# Editing a nanobody against a Rap1a immunity protein domain

The target was a Rap1a immunity protein domain-containing protein from Comamonadaceae.

Target sequence, possibly one domain of the protein: MRFAMKIICTAAIAACSVAHSADSAGKYYHGGGVGSVECPEFVNSISQAKTYGFGTPGYVNAMHGYTMFVSGFQSAYNMLTPNTCEIFPAVSSNQALSWVENYCRKNPLAKFATGVAALAMSLHSQRLQSCPR

Starting nanobody, numbered sequentially like the target: QVQLVESGGGLVQAGGSLRLSCAASGYTSSDYNEGWFRQAPGKEREGVAAMLGDGRSTLYADSVKGRFTISRDKGKNTVYLQMDSLKPEDTATYYCAAKSTRSISLSGIHWGQGTQVTVSS

The two are predicted to dock like this:
């Protein structure tokens, strides 16, 4: 392969190093925002939001930060992960939040961001690799 | 060093109650979230209940909601799991767990050694 393919392979190797993701010991800082919200708080928030009814101002306001986090994570994942057009091609924001809610109930000491990352890892092999023209 | 020591497990008849205790040391409770997990033979360890360090937010597994209550005595540095209306399927080794809440916290859960709960029919 010519120079460009070696760069892509190097980027893929770097992505494998980034797939270990944290520092060499597996450690990293959380970025803050709703991504650092603890699973019990997230589950309480989405449970309360459901009592307002879908589409109501109460629901939208309660979930806004979480949907923005998912969208930001999605954009970053798509931009930085090799051969990735879309990590969530068949998953709406509401489906992502529901998946993370279930994750949090099973992993109650986790953070919301950990749940979003777990969702992405679970869908990686099924991702849209090439964008439509 | 964070240390967690569970007690209060045992054999109980279905419909009965037990209270598990977790003596915690080596950290400030406001800096840690605490929880209970359980593992039955041949199954993966699962979350049962958790409580944020401020004590205001709790989370329960669907299978234990309404039957189990997590609580804390800050004066004794002790976390409790009150288990009511016990069922044979609650039979497991129960583990106390703690995890730092700080924004620079590293991943990782501190585990106790576990206490056996056996519910007979």
């Amino acid at each position: 392969m010519r120079f460009a393919m070696k760069i892509i392979c190097t980027a893929a190797i770097a992505a494998c190093s980034v797939a270990h993701s944290a520092d060499s010991a597996g450690k990293y800082y959380h970025g803050g925002g709703v991504g650092s919200v603890e699973c019990p708080e997230f589950v309480n928030s989405i449970s309360q939001a459901k009592t307002y009814g879908f589409g109501t101002p109460g629901y939208v306001n309660a979930m806004h930060g979480y949907t923005m986090f998912v969208s930001g994570f999605q954009s970053a994942y798509n931009m930085l992960t090799p051969n990735t057009c879309e990590i969530f091609p068949a998953v709406s924001s509401n489906q992502a939040l529901s998946w993370v809610e279930n994750y949090c109930r099973k992993n109650p000491l986790a953070k919301f961001a950990t749940g979003v990352a777990a969702l992405a890892m679970s869908l990686h092999s099924q991702r849209l690799q090439s964008c439509p023209r | 060093q964070v240390q967690l020591v569970e007690s209060g497990g045992g054999l109980v008849q279905a419909g009965g109650s037990l209270r598990l205790s977790c003596a915690a040391s080596g950290y400030t409770s406001s800096d840690y979230n605490e929880g209970w997990f359980r593992q039955a033979p041949g199954k993966e360890r699962e979350g049962v209940a958790a409580m944020l360090g401020d004590g205001r937010s709790t989370l329960y597994a669907d299978s234990v909601k309404g039957r189990f209550t997590i609580s804390r005595d800050k004066g004794k540095n002790t976390v409790y799991l009150q288990m009511d209306s016990l069922k044979p399927e609650d039979t497991a080794t129960y583990y106390c767990a703690a995890k730092s809440t700080r924004s620079i916290s590293l991943s990782g859960i501190h585990w106790g050694q576990g206490t056996q709960v056996t519910v007979s029919s």

All structures and binding effects described here were computed, and none was measured.

## Trial 1: G35I/I109L

G35I/I109L produced a large predicted loss against the starting design. Binder G35 in CDR1 had grazed target L109, and binder I109 in CDR3 had packed against it. The variant could not be placed confidently on the target. Replacing glycine with a branched side chain may have caused crowding, but the edits were not separated.

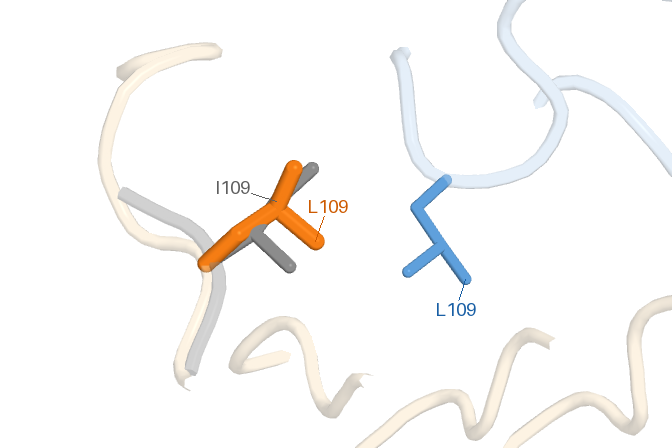
I109L beside target L109, laid onto the earlier pose, with the old side chain gray, the new one orange and target residues blue. Dashes in these pictures mark polar contacts in a single prediction; the text goes by what most predictions agree on, which may be fewer bonds.

## Trial 2: L52N/S105L

With L52N/S105L, the modelled interface deteriorated. Binder L52 in CDR2 had rested on target E38 and P40, while CDR3 S105 had only brushed target Y28, H30 and K111. No reliable pose emerged. Polar asparagine is plausibly a poorer partner for a proline ring than leucine, though S105L could also have contributed.

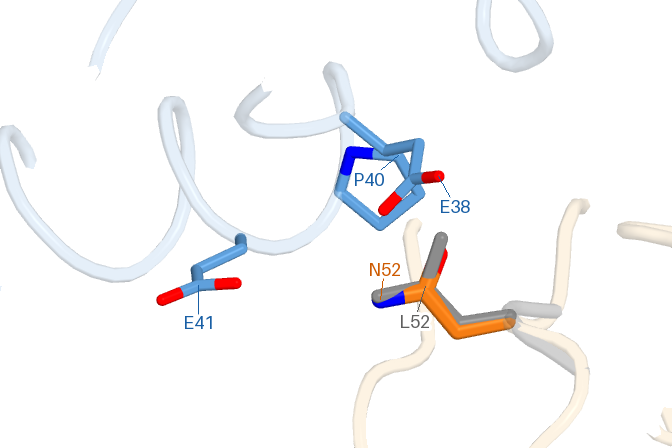
L52N with target E38, P40 and E41.

## Trial 3: G53S/L106H

G53S/L106H gave a predicted gain and became the parent sequence. In CDR3, binder L106 had scarcely reached target loop residue Y28, whereas H106 packed against it, perhaps because two flat rings fit together well. CDR2 position 53 made no persistent contact as glycine or serine, although an indirect effect on the loop remained possible.

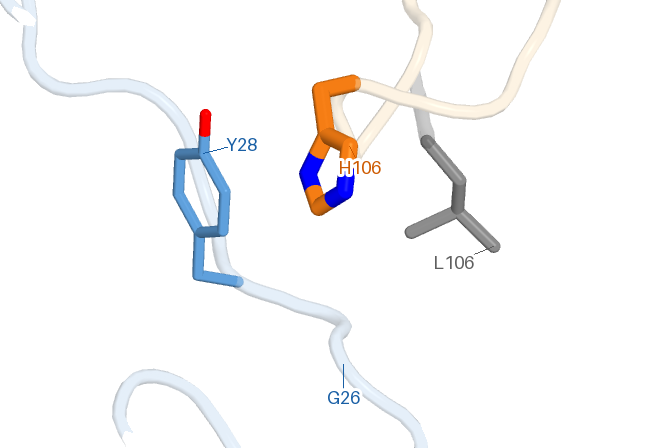
L106H with target G26 and Y28, the old binder laid onto the new pose.

## Trial 4: L52F/L59V

The modelled interface deteriorated sharply with L52F/L59V. Both CDR2 leucines had lain against target P40, with L52 also meeting target E38 and L59 reaching target V43, R105 and P108. The variant had no dependable pose. Enlarging one side chain while shortening the other may have spoiled their shared fit around the proline.

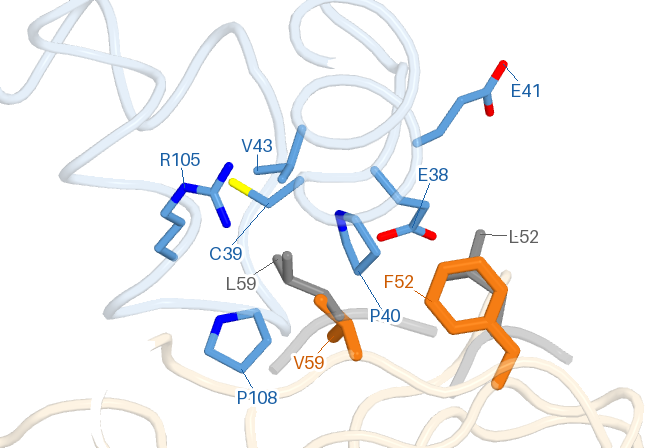
L52F/L59V with target E38, P40, V43, R105 and P108.

## Trial 5: A97F/H106I

A97F/H106I brought a large predicted loss. Binder A97 in CDR3 had lightly touched target L109, and binder H106 had packed on target Y28. The variant's placement was uncertain, so its contacts could not be read. Phenylalanine may have needed more room than the alanine site offered, and losing the histidine ring may also have mattered.

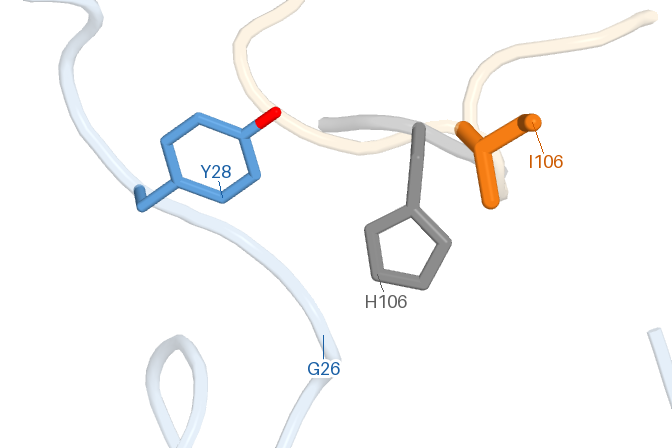
H106I with target G26 and Y28.

## Trial 6: S57Y/I104Y

The modelled interface improved with S57Y/I104Y, and both edits entered the parent sequence. CDR2 S57 had made no lasting contact, but Y57 spread its ring across target helix residues P40, E41 and N44. CDR3 Y104 kept the isoleucine's packing on target Y29 and added a backbone hydrogen bond to target H30.

Elsewhere, binder R56 formed a salt bridge with target E41, binder A50 reached target L109, and binder L59 reached target C39. The broader coverage probably helped, but neither tyrosine could be credited alone.

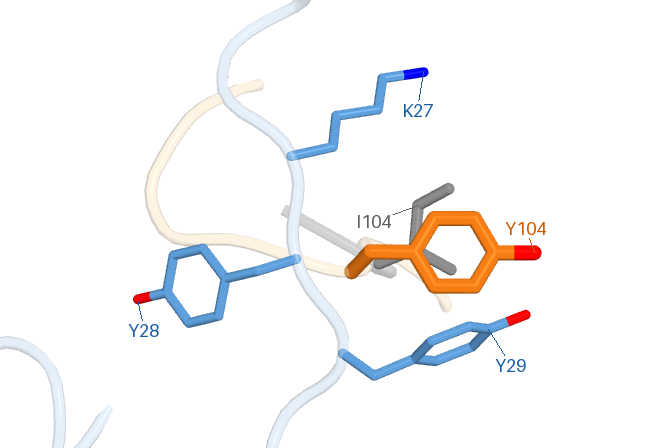
I104Y with target K27, Y28 and Y29.

## Trial 7: A50R/A97L

For A50R/A97L, the predicted loss was large. CDR2 A50 had sat against target P108 and L109, with binder A97 at the edge of the same leucine. No convincing pose was found. A long, charged arginine seemed ill suited to this nonpolar patch, and enlarging A97 again coincided with an uncertain placement.

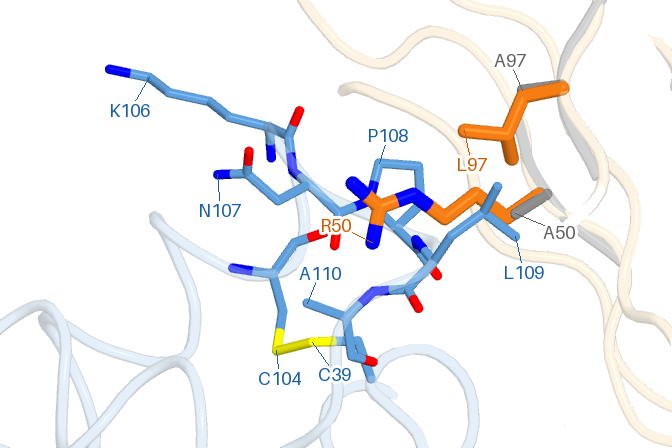
A50R/A97L laid onto the earlier pose, with target residues including P108 and L109.

## Trial 8: R56K/L59W

R56K/L59W made the modelled interface deteriorate greatly. Binder K56 kept the positive charge but lost arginine's salt bridge to target E41. Binder W59 still met target P40, R105 and P108, but gave up leucine's contacts with target C39, V43 and C104.

Binder Y57 also lost target P40 and E41, and binder A50 lost target L109. The bulky indole may have held CDR2 away from the helix, while lysine may have lacked arginine's reach.

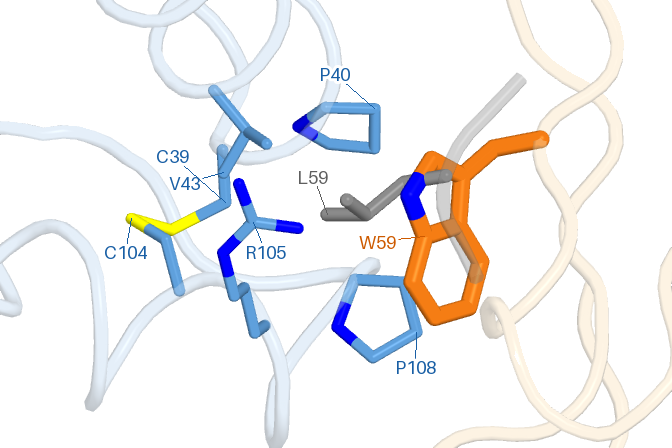
L59W with target C39, P40, V43, C104, R105 and P108.

## Trial 9: H106L/G108D

A predicted gain followed H106L/G108D, which were carried into the parent sequence. Binder H106 had by then only skimmed target G26. The restored leucine packed on target N107 and A110, a different site from before, and CDR3 D108 brushed target K27 where glycine had made no stable contact.

Binder T101 gained a backbone hydrogen bond to target K111. Binder Y104 now packed on target H30, S36, K111 and A113, with a backbone hydrogen bond to target T114. Binder A50 lost target L109 and binder L59 lost target C104, but binder K65 no longer sat near the like charge of target R105. CDR3 appeared to have resettled, suggesting that the preferred residue at 106 depended on its neighbours.

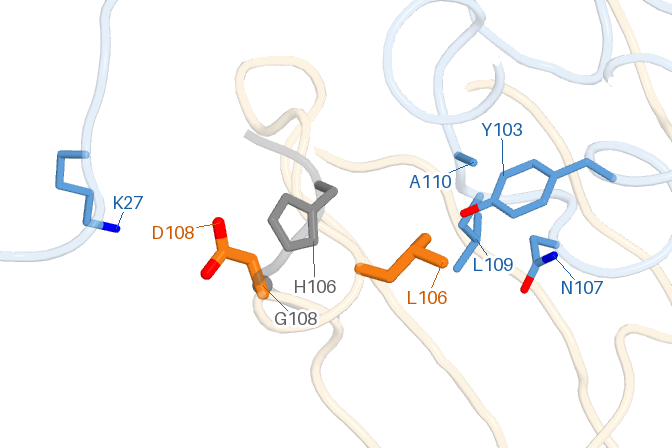
H106L/G108D with target K27, N107 and A110, the old binder laid onto the new pose.

## Trial 10: Y104W/D108Y

Y104W/D108Y led to a large predicted loss. Binder Y104 had been lodged among target H30, S36, K111 and A113, while binder D108 had been just within reach of target K27. The variant lacked a trustworthy pose. Added bulk, or removal of the negative charge near that lysine, might have unsettled CDR3.

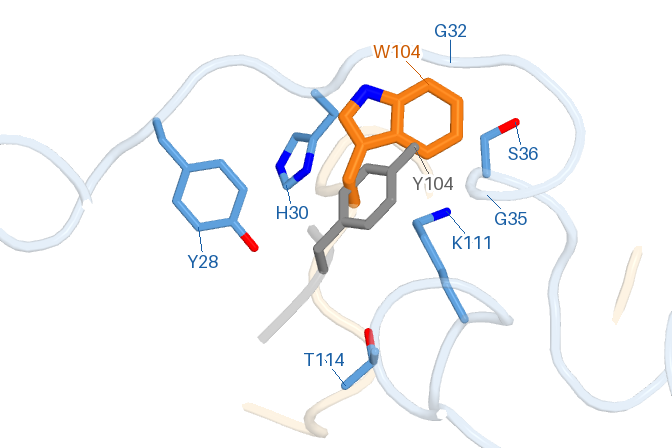
Y104W laid onto the earlier pose, with target residues including H30, S36, K111 and T114.

## Trial 11: L59S/Y104R

Under L59S/Y104R, the modelled interface deteriorated. Binder S59 retained target P40 and V43 but no longer reached C39, R105 or P108. Binder R104 left the tyrosine's site for target Y29, and the T101 hydrogen bond and L106 packing on target N107 disappeared.

New backbone hydrogen bonds from binder T58 and Y60 to target N44 and R105, respectively, evidently did not compensate. Arginine may have been unwelcome beside target K111, and serine offered little nonpolar surface.

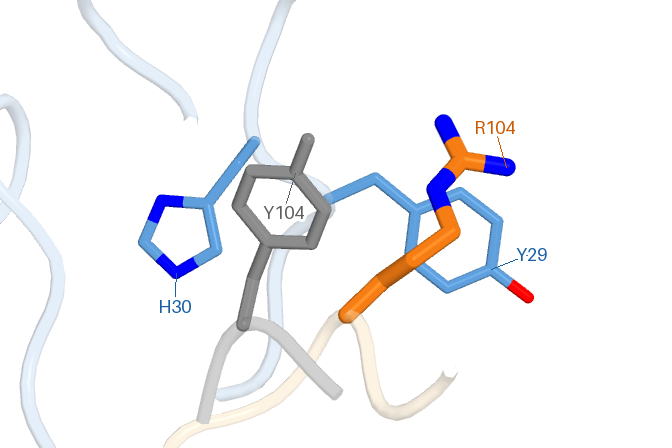
Y104R with target Y29 and H30, the old binder laid onto the new pose.

## Trial 12: L52A/T58I

L52A/T58I registered a predicted loss. Binder A52 lost leucine's packing on target E38 and P40, while CDR2 position 58 only grazed P40 as either threonine or isoleucine. Binder N33 gained packing on target E38, but the missing leucine surface seemed the likeliest cause of the decline.

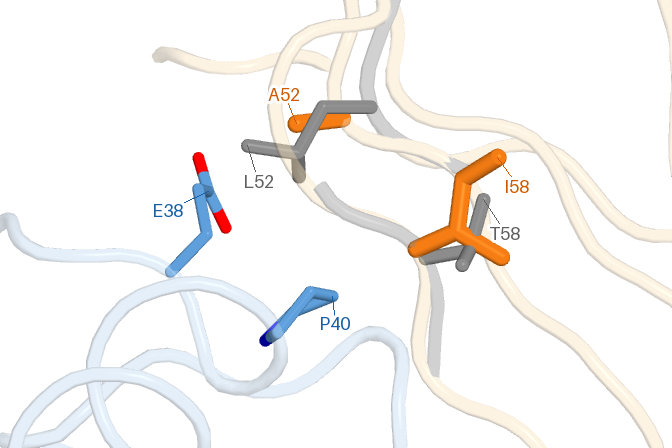
L52A/T58I with target E38 and P40.

## Trial 13: N33A/T58I

The result of N33A/T58I was a predicted loss. CDR1 N33 had hydrogen-bonded to target E38, which alanine's methyl group could not do, and binder I58 made no sustained contact. Target E38 instead gained a salt bridge from binder K99 and packing from binder T101, while binder K65 again approached target R105. The lost hydrogen bond was a plausible cause, although T58I had now accompanied both this decline and the preceding one.

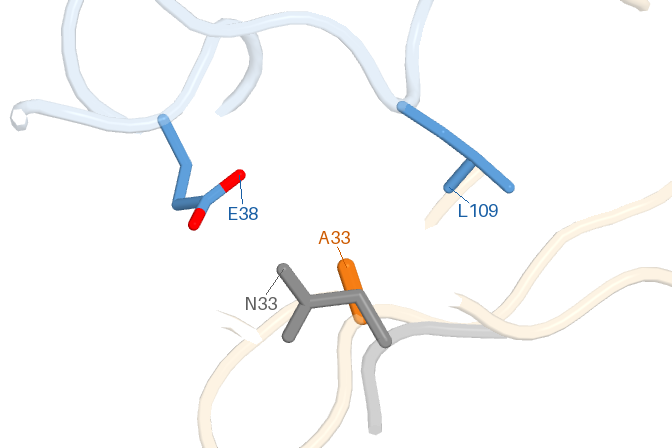
N33A with target E38 and L109.

## Trial 14: D54S/T101S

D54S/T101S left the modelled interface essentially unchanged and was not carried forward. CDR2 position 54 had no regular target contact before or after. CDR3 S101 preserved threonine's backbone hydrogen bond to target K111, suggesting that the methyl group mattered little.

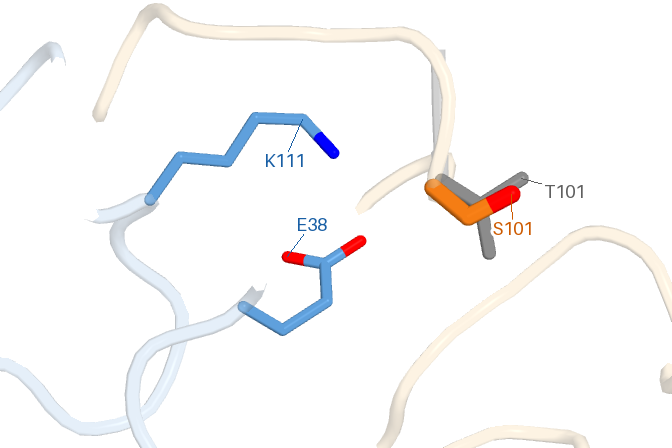
T101S with target E38 and K111.

## Trial 15: L52A/S107E

With L52A/S107E came a predicted loss. Binder A52 only brushed target E38 and P40, and CDR3 position 107 stayed out of steady contact. Binder S53 gained hydrogen bonding to E38, but the backbone hydrogen bond between framework G47 and target K106 was lost. New polar contacts apparently could not replace the leucine's fit.

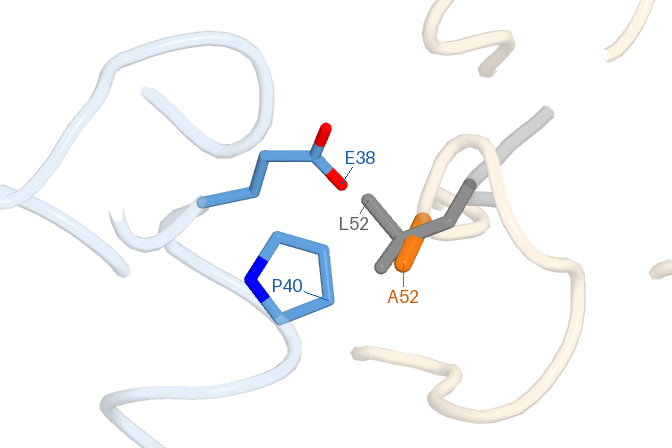
L52A with target E38 and P40.

## Trial 16: E34M/L52A

E34M/L52A caused the modelled interface to deteriorate. CDR1 position 34 remained at the fringe of target L109, and binder A52 again made only faint contact with target E38 and P40. Binder S53 bonded to E38, but the G47 hydrogen bond and the salt bridge from framework D62 to target R105 were lost. L52A had now fared poorly with three different partners, pointing to the leucine's importance.

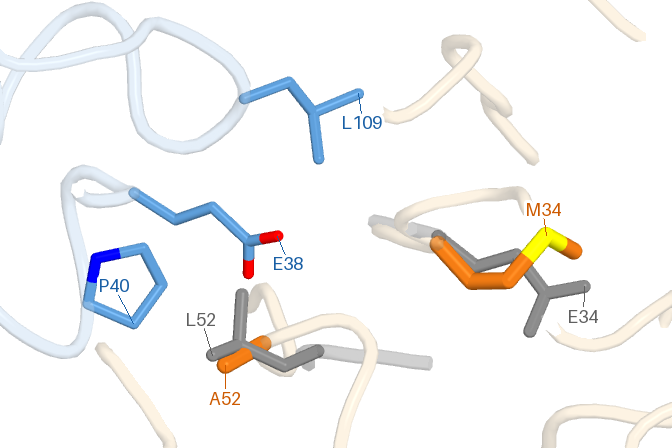
E34M/L52A with target E38, P40 and L109.

## Trial 17: L59V/Y104W

L59V/Y104W showed neither a clear predicted gain nor a loss, so the parent sequence stayed. Binder V59 kept target P40, V43 and P108 but lost packing on C39 and R105, while binder Y60 gained a backbone hydrogen bond to R105. Binder W104 retained the tyrosine's contacts and added target G35.

Both substitutions therefore seemed tolerable, unless their effects cancelled. This shifted suspicion toward L52F in trial 4 and D108Y in trial 10.

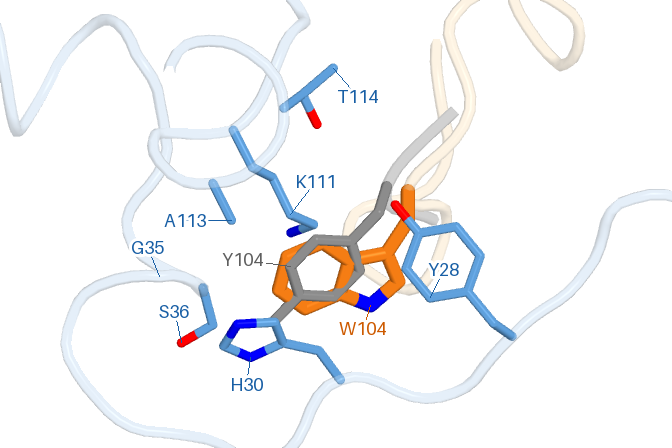
Y104W with target H30, G35, S36, K111, A113 and T114.

## Trial 18: Y57T/T101S

The modelled interface held roughly steady with Y57T/T101S, and neither edit was kept. Binder T57 packed only on target P40, giving up E41 and N44, and binder L59 lost target C39, R105 and P108. Binder T58 gained a backbone hydrogen bond to target N44, and S101 kept its bond to target K111. The contacts did not readily explain why the reduced packing cost so little.

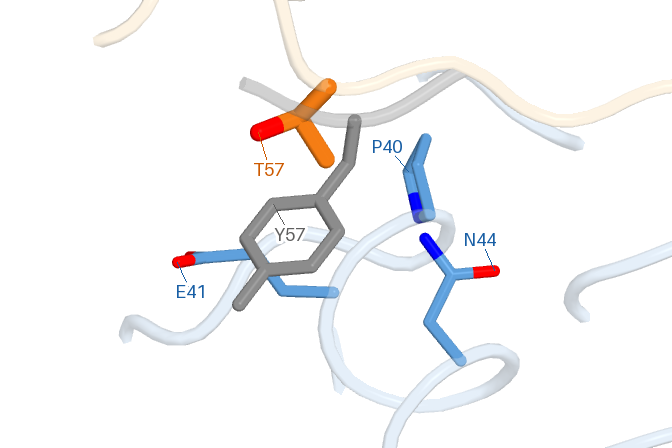
Y57T with target P40, E41 and N44.

## The resulting design

The best design was the parent sequence from trial 9, carrying G53S, S57Y, I104Y and G108D, with position 106 back to leucine. It showed a large predicted gain over the start and had a confidently modelled interface.

Final sequence: QVQLVESGGGLVQAGGSLRLSCAASGYTSSDYNEGWFRQAPGKEREGVAAMLSDGRYTLYADSVKGRFTISRDKGKNTVYLQMDSLKPEDTATYYCAAKSTRSYSLSDIHWGQGTQVTVSS

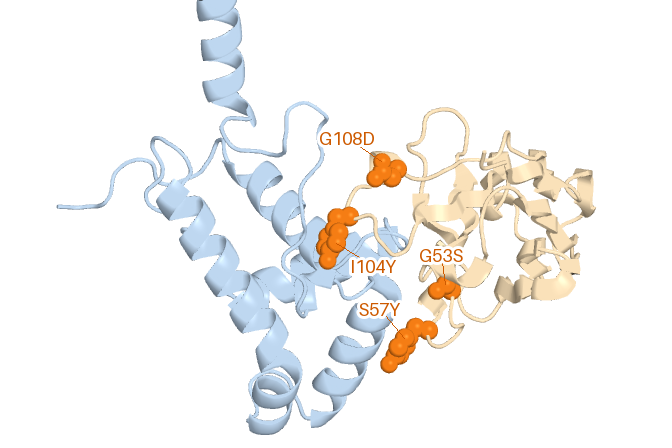
The whole final complex, with the target pale blue, the binder pale orange and side chains that differ from the start as orange spheres.

## What this target wants from a binder

The predictions favored medium-sized nonpolar side chains around target P40: leucine at binder 52, and leucine or possibly valine at 59. Binder 57 accepted tyrosine or threonine. Target P108 and L109 were covered by binder F37, A50 and I109. In CDR3, the favored arrangement had an aromatic ring at 104, leucine at 106 alongside D108, and threonine or serine at 101.

The favored polar pairings were binder N33 with target E38, R56 with target E41 and D62 with target R105, plus backbone bonds from binder G47 to target K106 and binder K99 to target L109.

The predictions argued against replacing binder L52, enlarging G35, A50 or A97, and placing tryptophan or serine at 59, arginine at 104 or tyrosine at 108. Because every edit was made in a pair, these preferences remained inferences, best supported for L52.